# Fitting a nanobody to a PqqD family chaperone

A surface built from strands and helices poses several chemical problems at once: exposed backbone needs hydrogen-bond partners, nonpolar side chains need cover, and acidic groups need water or compatible neighbours. The site examined here, on a PqqD family peptide modification chaperone from Clostridium sp., presented all three.

Target sequence: MLNLESKVIVNKTIETMDIDNEKAMIDLDTGKYYTLNETATVIWDCINSNCSVGDVVEKLISIYEIDIDECIENVNLFLEELEGNGLLKIG

Starting nanobody: QVQLVESGGGLVQPGGSLRLSCAASGFTSRIEVMAWFRQAPGKEREGVSWLPLRIGGSTYVDSVKDRFTISRHNANNTVYLQMNMLKPEDTAIYYCAAEVRTGDALLQELEEYWGQGTQVTVSS

Residues are numbered sequentially along each chain, without an antibody numbering scheme. All structures and binding outcomes were computed by a predictive model rather than measured. Each round made replacements in the running best binder, within its recognition loops, CDR1 to CDR3.

## Round 1: P52R and L107H

With P52R and L107H, predicted target engagement was greatly reduced relative to the starting design. Binder P52 had rested against target M17 and I19, and binder L107 against target Y34, L36, E81, L82 and L87. The variant could not be placed reliably. Polar side chains may have suited these largely nonpolar patches poorly, although neither replacement could be blamed alone.

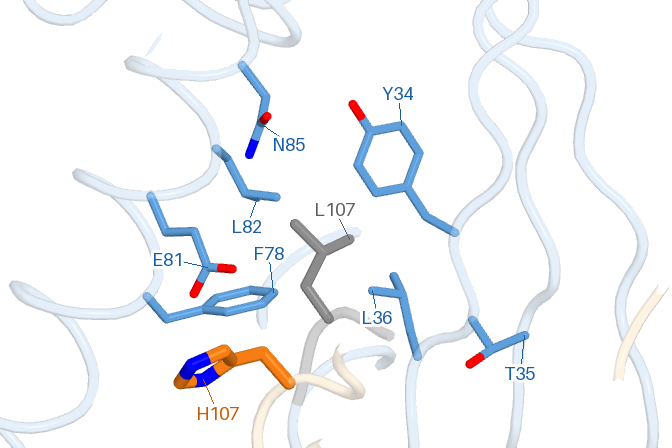
L107H near target Y34, L36 and L82, with the old side chain gray, the new one orange and target residues blue. Each close-up shows one of several predicted models, with close polar atoms joined by dashes; the text goes by what most predictions agree on, which may be fewer bonds.

## Round 2: L106T and L110N

The modelled interaction between the target and the L106T/L110N variant suffered severely. Binder L106 had covered target T39, A40 and F78, while binder L110 lay along target Y33 to T35. Their backbones had hydrogen-bonded to target N37 and Y33, respectively. No dependable arrangement emerged for the variant, so disruption of this CDR3 pairing was only a possible explanation.

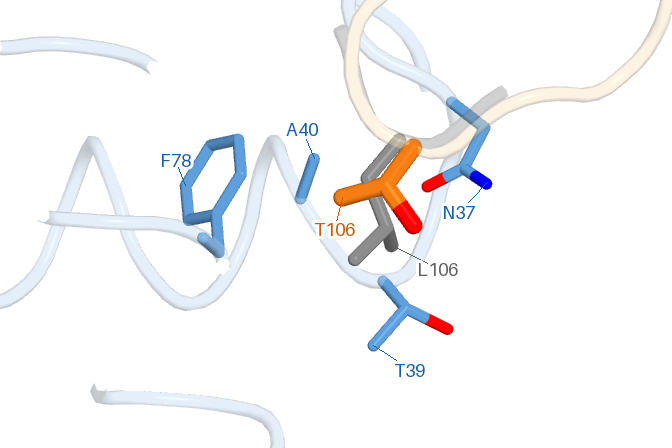
L106T beside target N37, T39, A40 and F78.

## Round 3: R54Q, I55D and G56P

For R54Q, I55D and G56P, the model expected binding to fall. Binder Q54 still touched target I19 but lacked arginine's salt bridge to target E22. Binder D55 hydrogen-bonded to the backbone of target D20 while bringing like charges together, and binder P56 made no lasting contact. A more negative loop probably suited this acidic region less well.

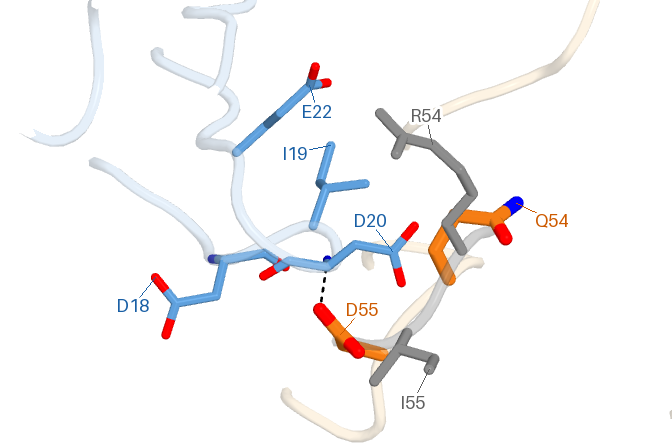
I55D and R54Q near target D18, I19, D20 and E22.

## Round 4: T59I and R101I

The binder was modified through T59I and R101I, and its predicted affinity held roughly steady. Binder I59 reached target E15, M17 and I26, where threonine had only grazed M17. Binder I101, however, lost arginine's salt bridge to target E22, and binder W50 lost contact with target Y33. Gains and losses may have cancelled, and neither replacement was kept.

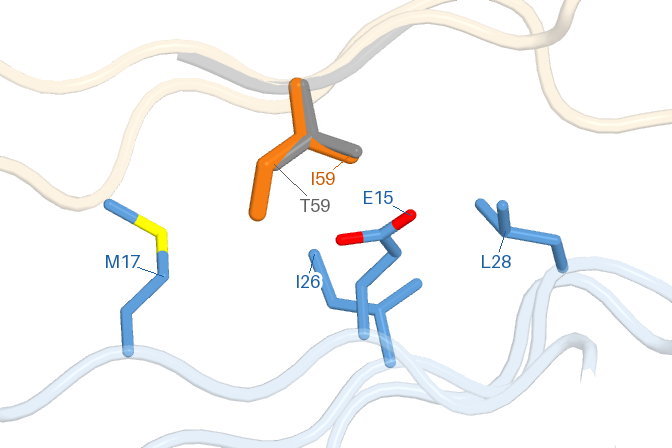
T59I near target E15, M17 and I26, with the old binder superimposed on the new pose.

## Round 5: R54Q and L106V

The R54Q/L106V variant's computed affinity was far lower than that of the running best, still the starting design. The replacements removed the charge that had paired with target E22 and reshaped the side chain facing target T39, A40 and F78. The variant's placement was too uncertain to reveal which mattered more.

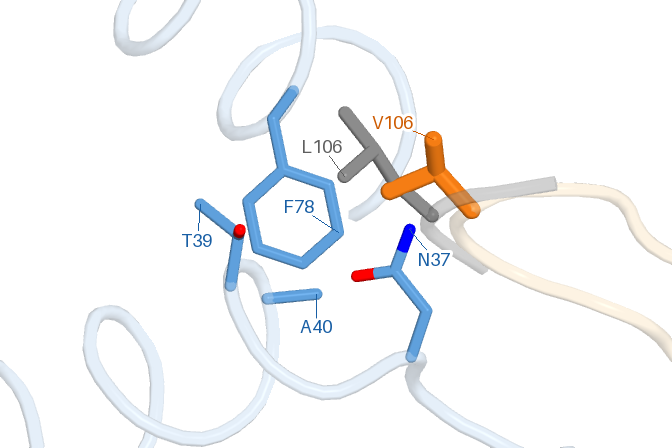
L106V beside target N37, T39, A40 and F78.

## Round 6: S29F and L106A

The model suggested that S29F with L106A enhanced recognition of the target, and both were carried forward. Binder position 29 made no persistent contact before or after. Binder A106 kept the backbone hydrogen bond to target N37 and contact with target F78, while binder E109 gained a salt bridge to target K32.

Leucine's bulk at 106 therefore seemed dispensable. Threonine and valine, which branch close to the backbone, might have fitted awkwardly where alanine did not, but every replacement there had come with another.

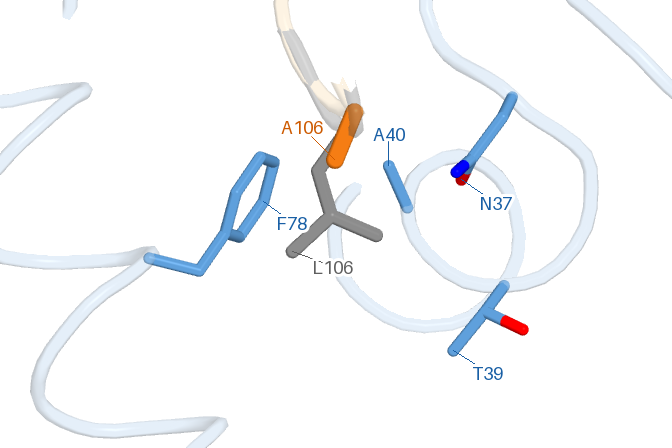
L106A beside target N37, T39, A40 and F78.

## Round 7: V33A and R54K

With V33A and R54K, predicted engagement improved, giving a new running best. Binder residue 33 exchanged contact with target M17 for target Y33. Binder K54 stayed against target I19 without the salt bridge to E22. Binder W50 gave up target M17 and its hydrogen bond to target Y33 but reached target L28 and G31, and the binder's framework residue F37 also met G31. The smaller alanine may have allowed this face to settle differently.

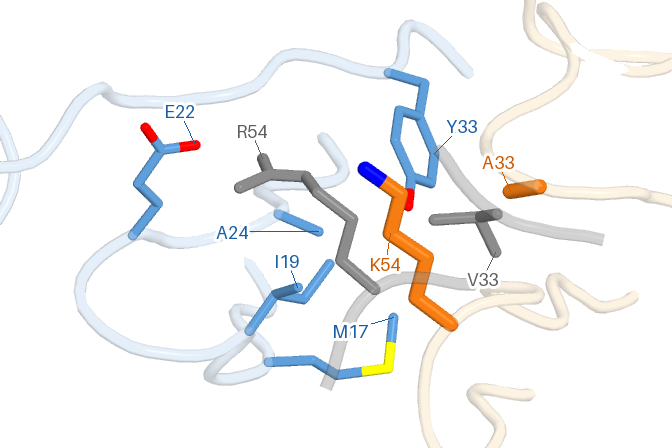
V33A and R54K near target M17, I19, E22 and Y33.

## Round 8: E99H

The modelled interaction benefited from E99H, which was retained. Both glutamate and histidine at this CDR3 position lay against target Y33, so the contacts alone did not explain the gain. A largely neutral ring may be a better neighbour for tyrosine than a carboxylate, which is costly to remove from water.

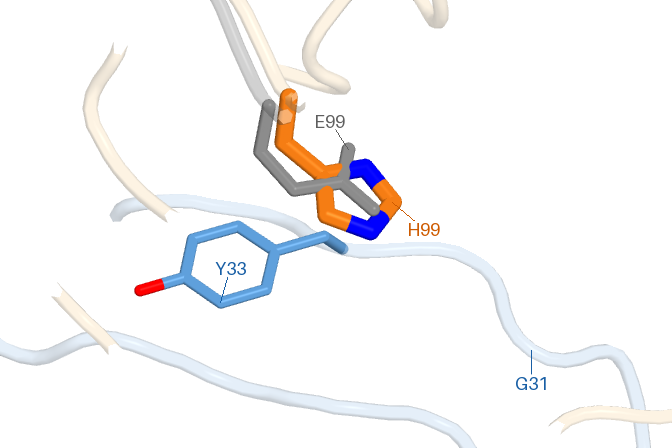
E99H beside target G31 and Y33.

## Round 9: Q108E

For Q108E, the model expected binding to hold about level, and glutamine was kept. Either residue hydrogen-bonded through its backbone to the backbone of target T35. Such a bond uses no side-chain atoms, which plausibly explained why the added charge mattered little.

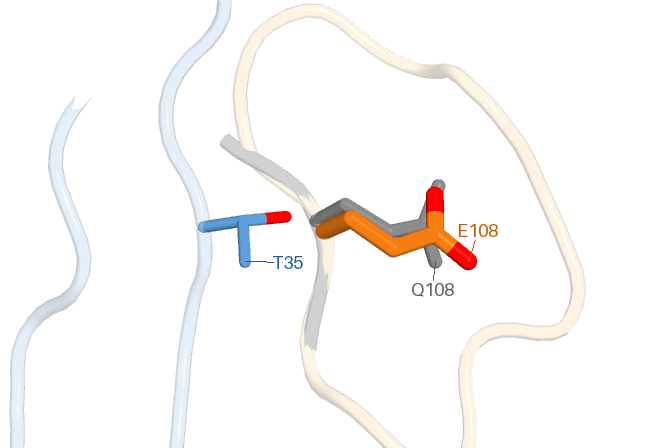
Q108E beside target T35.

## Round 10: A33V

When the binder was modified through A33V, its predicted affinity fell sharply. Valine returned to target M17, binder W50 lost target L28 and G31, and binder F37 also lost G31. Recovering the hydrogen bond from W50 to target Y33 did not compensate. This reversal isolated position 33 and supported the inference that a small side chain there let its neighbours seat better. Alanine stayed.

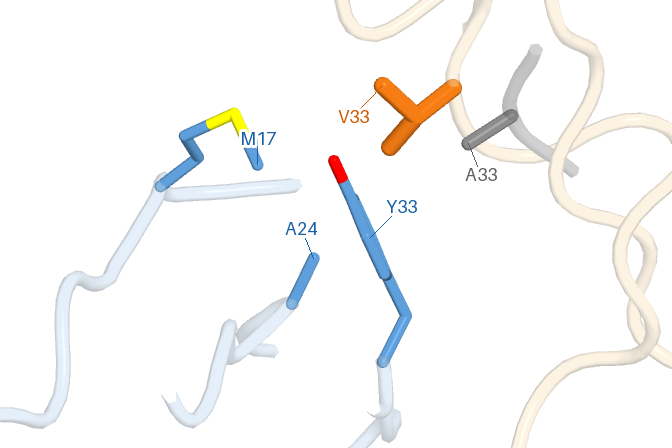
A33V near target M17, A24 and Y33.

## Round 11: I55M and L110I

The I55M/L110I variant's computed affinity was much lower than that of the running best. Binder I55 had by now nestled against target M17 and I19, whereas methionine only brushed target D18 and I19. Binder I110 preserved the backbone bond to target Y33 and touched target T35 as well. Lost CDR2 packing was a plausible cause, although altered branching at 110 could have contributed.

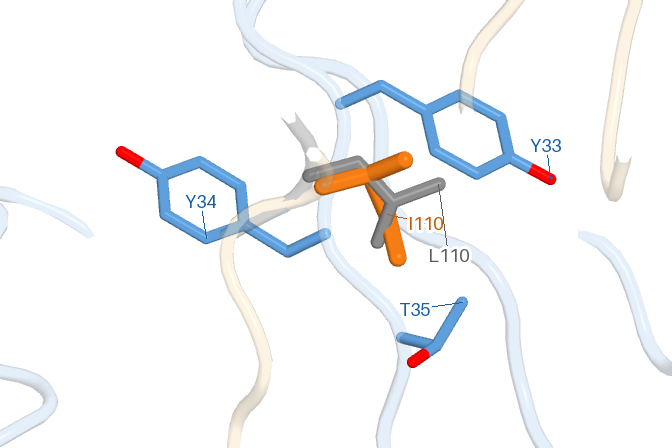
L110I alongside target Y33, Y34 and T35.

## Round 12: P52V, S58I and D104Y

The model suggested that P52V, S58I and D104Y together enhanced recognition, and all three joined the running best. Binder V52 kept proline's contact with target M17 and added target Y33. Binder I58 only skimmed M17, and binder Y104 had no stable partner. Binder K54 gained a salt bridge to target D20, and binder T59 settled against target M17. A closer CDR2 fit seemed likely, but no single replacement could be credited.

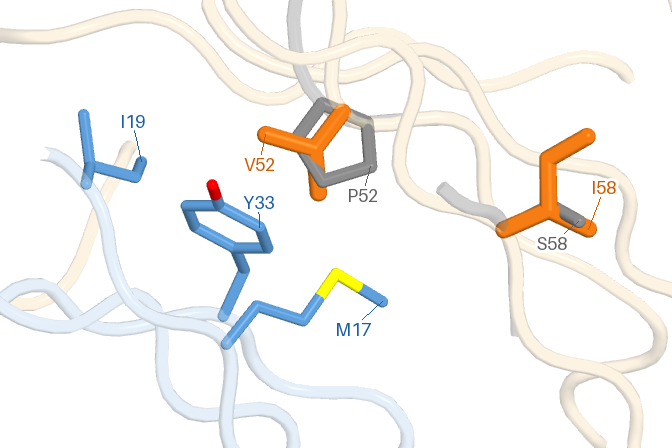
P52V and S58I near target M17, I19 and Y33.

## Round 13: L107A, Q108S and L110F

The predicted interaction with the L107A/Q108S/L110F variant suffered heavily. Binder L107 had occupied a pocket lined by target Y34, L36, E81, L82, N85 and L87, whereas alanine reached only target F78. Binder S108 and F110 preserved their backbone bonds, but binder E109 approached the like charge of target E81. Emptying the pocket was the likeliest cost, though it was not isolated.

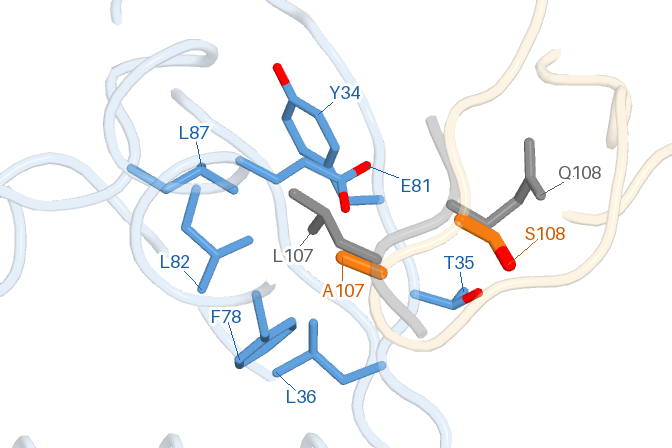
L107A and Q108S near target Y34, T35, L36, F78 and L82.

## Round 14: L107P

For L107P, the model expected binding to fall steeply. Proline touched target Y34, F78, E81 and L82 but lost leucine's contacts with L36, N85 and L87. The neighbouring backbone bond between binder A106 and target N37 also disappeared. Proline's short, constrained ring probably both underfilled the pocket and distorted the loop.

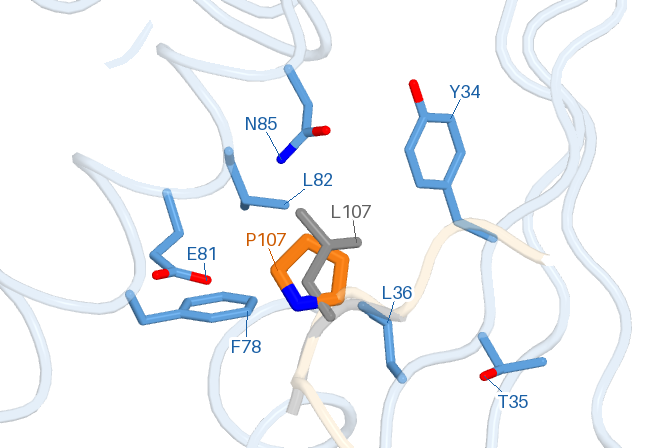
L107P among target Y34, L36, F78, E81 and L82.

## Round 15: W50Y and A105Y

The binder was altered through W50Y and A105Y, and its predicted affinity dropped far below that of the running best. Binder Y50 retained tryptophan's contacts with target I26, L28 and G31 and added a hydrogen bond to the G31 backbone. Binder residue 105 stayed peripheral, near target N37, while binder L107 lost target N85. These modest changes did not explain so large a loss.

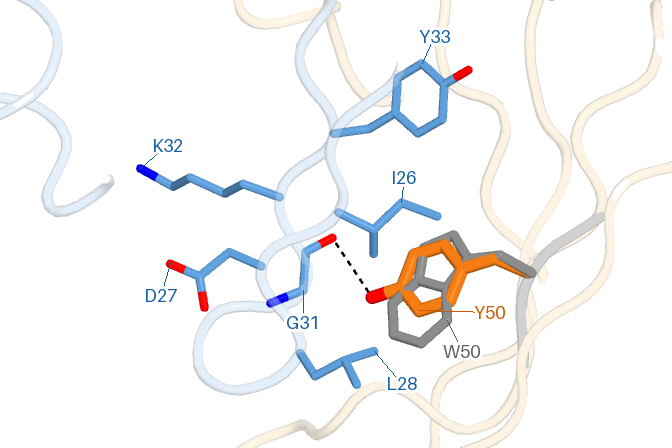
W50Y near target I26, L28, G31 and Y33.

## Round 16: L107Y

The L107Y variant's computed affinity was far lower than that of the running best. Tyrosine kept all of leucine's partners, reached target F78 and hydrogen-bonded to target N85. Extra contacts thus did not guarantee a better fit. The larger, rigid ring may have crowded a pocket better matched to leucine.

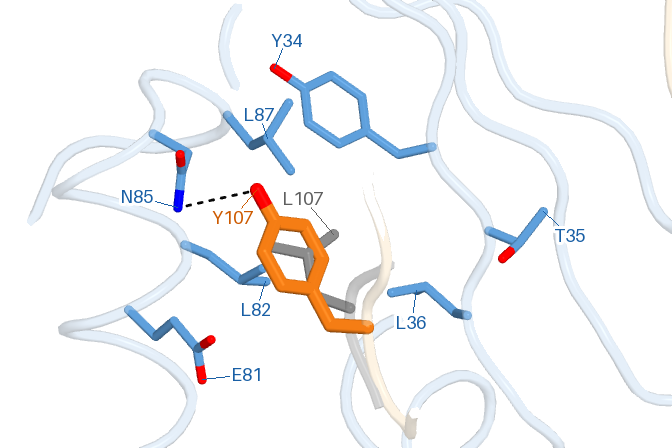
L107Y among target Y34, L36, L82, N85 and L87.

## The final design and what the target favors

The best design came from round 12 and was predicted to bind far better than the starting nanobody. It carried S29F, V33A, P52V, R54K, S58I, E99H, D104Y and L106A.

Final sequence: QVQLVESGGGLVQPGGSLRLSCAASGFTFRIEAMAWFRQAPGKEREGVSWLVLKIGGITYVDSVKDRFTISRHNANNTVYLQMNMLKPEDTAIYYCAAHVRTGYAALQELEEYWGQGTQVTVSS

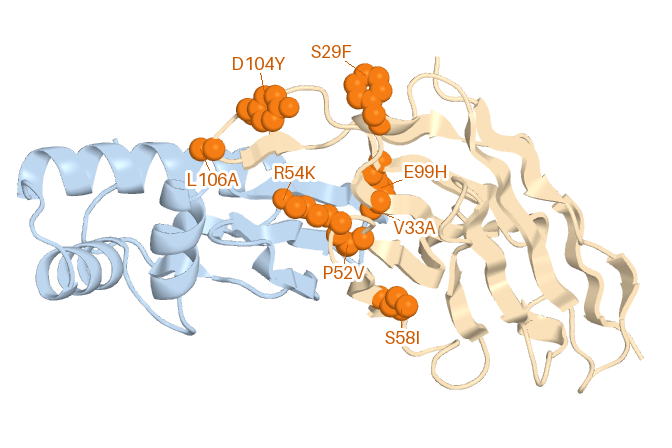
The final complex, with the target pale blue, the binder pale orange and side chains that differ from the start as orange spheres.

The predictions favored a CDR3 whose backbone at 106, 108 and 110 paired with target N37, T35 and Y33, with leucine at 107 filling the pocket between strand and helix. Alanine sufficed at binder position 106, and 108 accepted glutamine or glutamate. Binder E109 paired with target K32, and leucine remained the safest choice at 110, although it was never replaced alone.

Around target Y33, the predictions favored a small alanine at binder position 33 and histidine at 99. The preferred CDR2 placed W50 against target I26, L28 and G31, nonpolar V52 and I55 against the target's M17 and I19 patch, and positive K54 beside target D20, although this evidence came from combined replacements. The clearest changes to avoid were valine at binder position 33 and proline or tyrosine at 107. With less certainty, the predictions also disfavored a small or polar residue at 107, threonine or valine at 106, and negative charge facing target D20.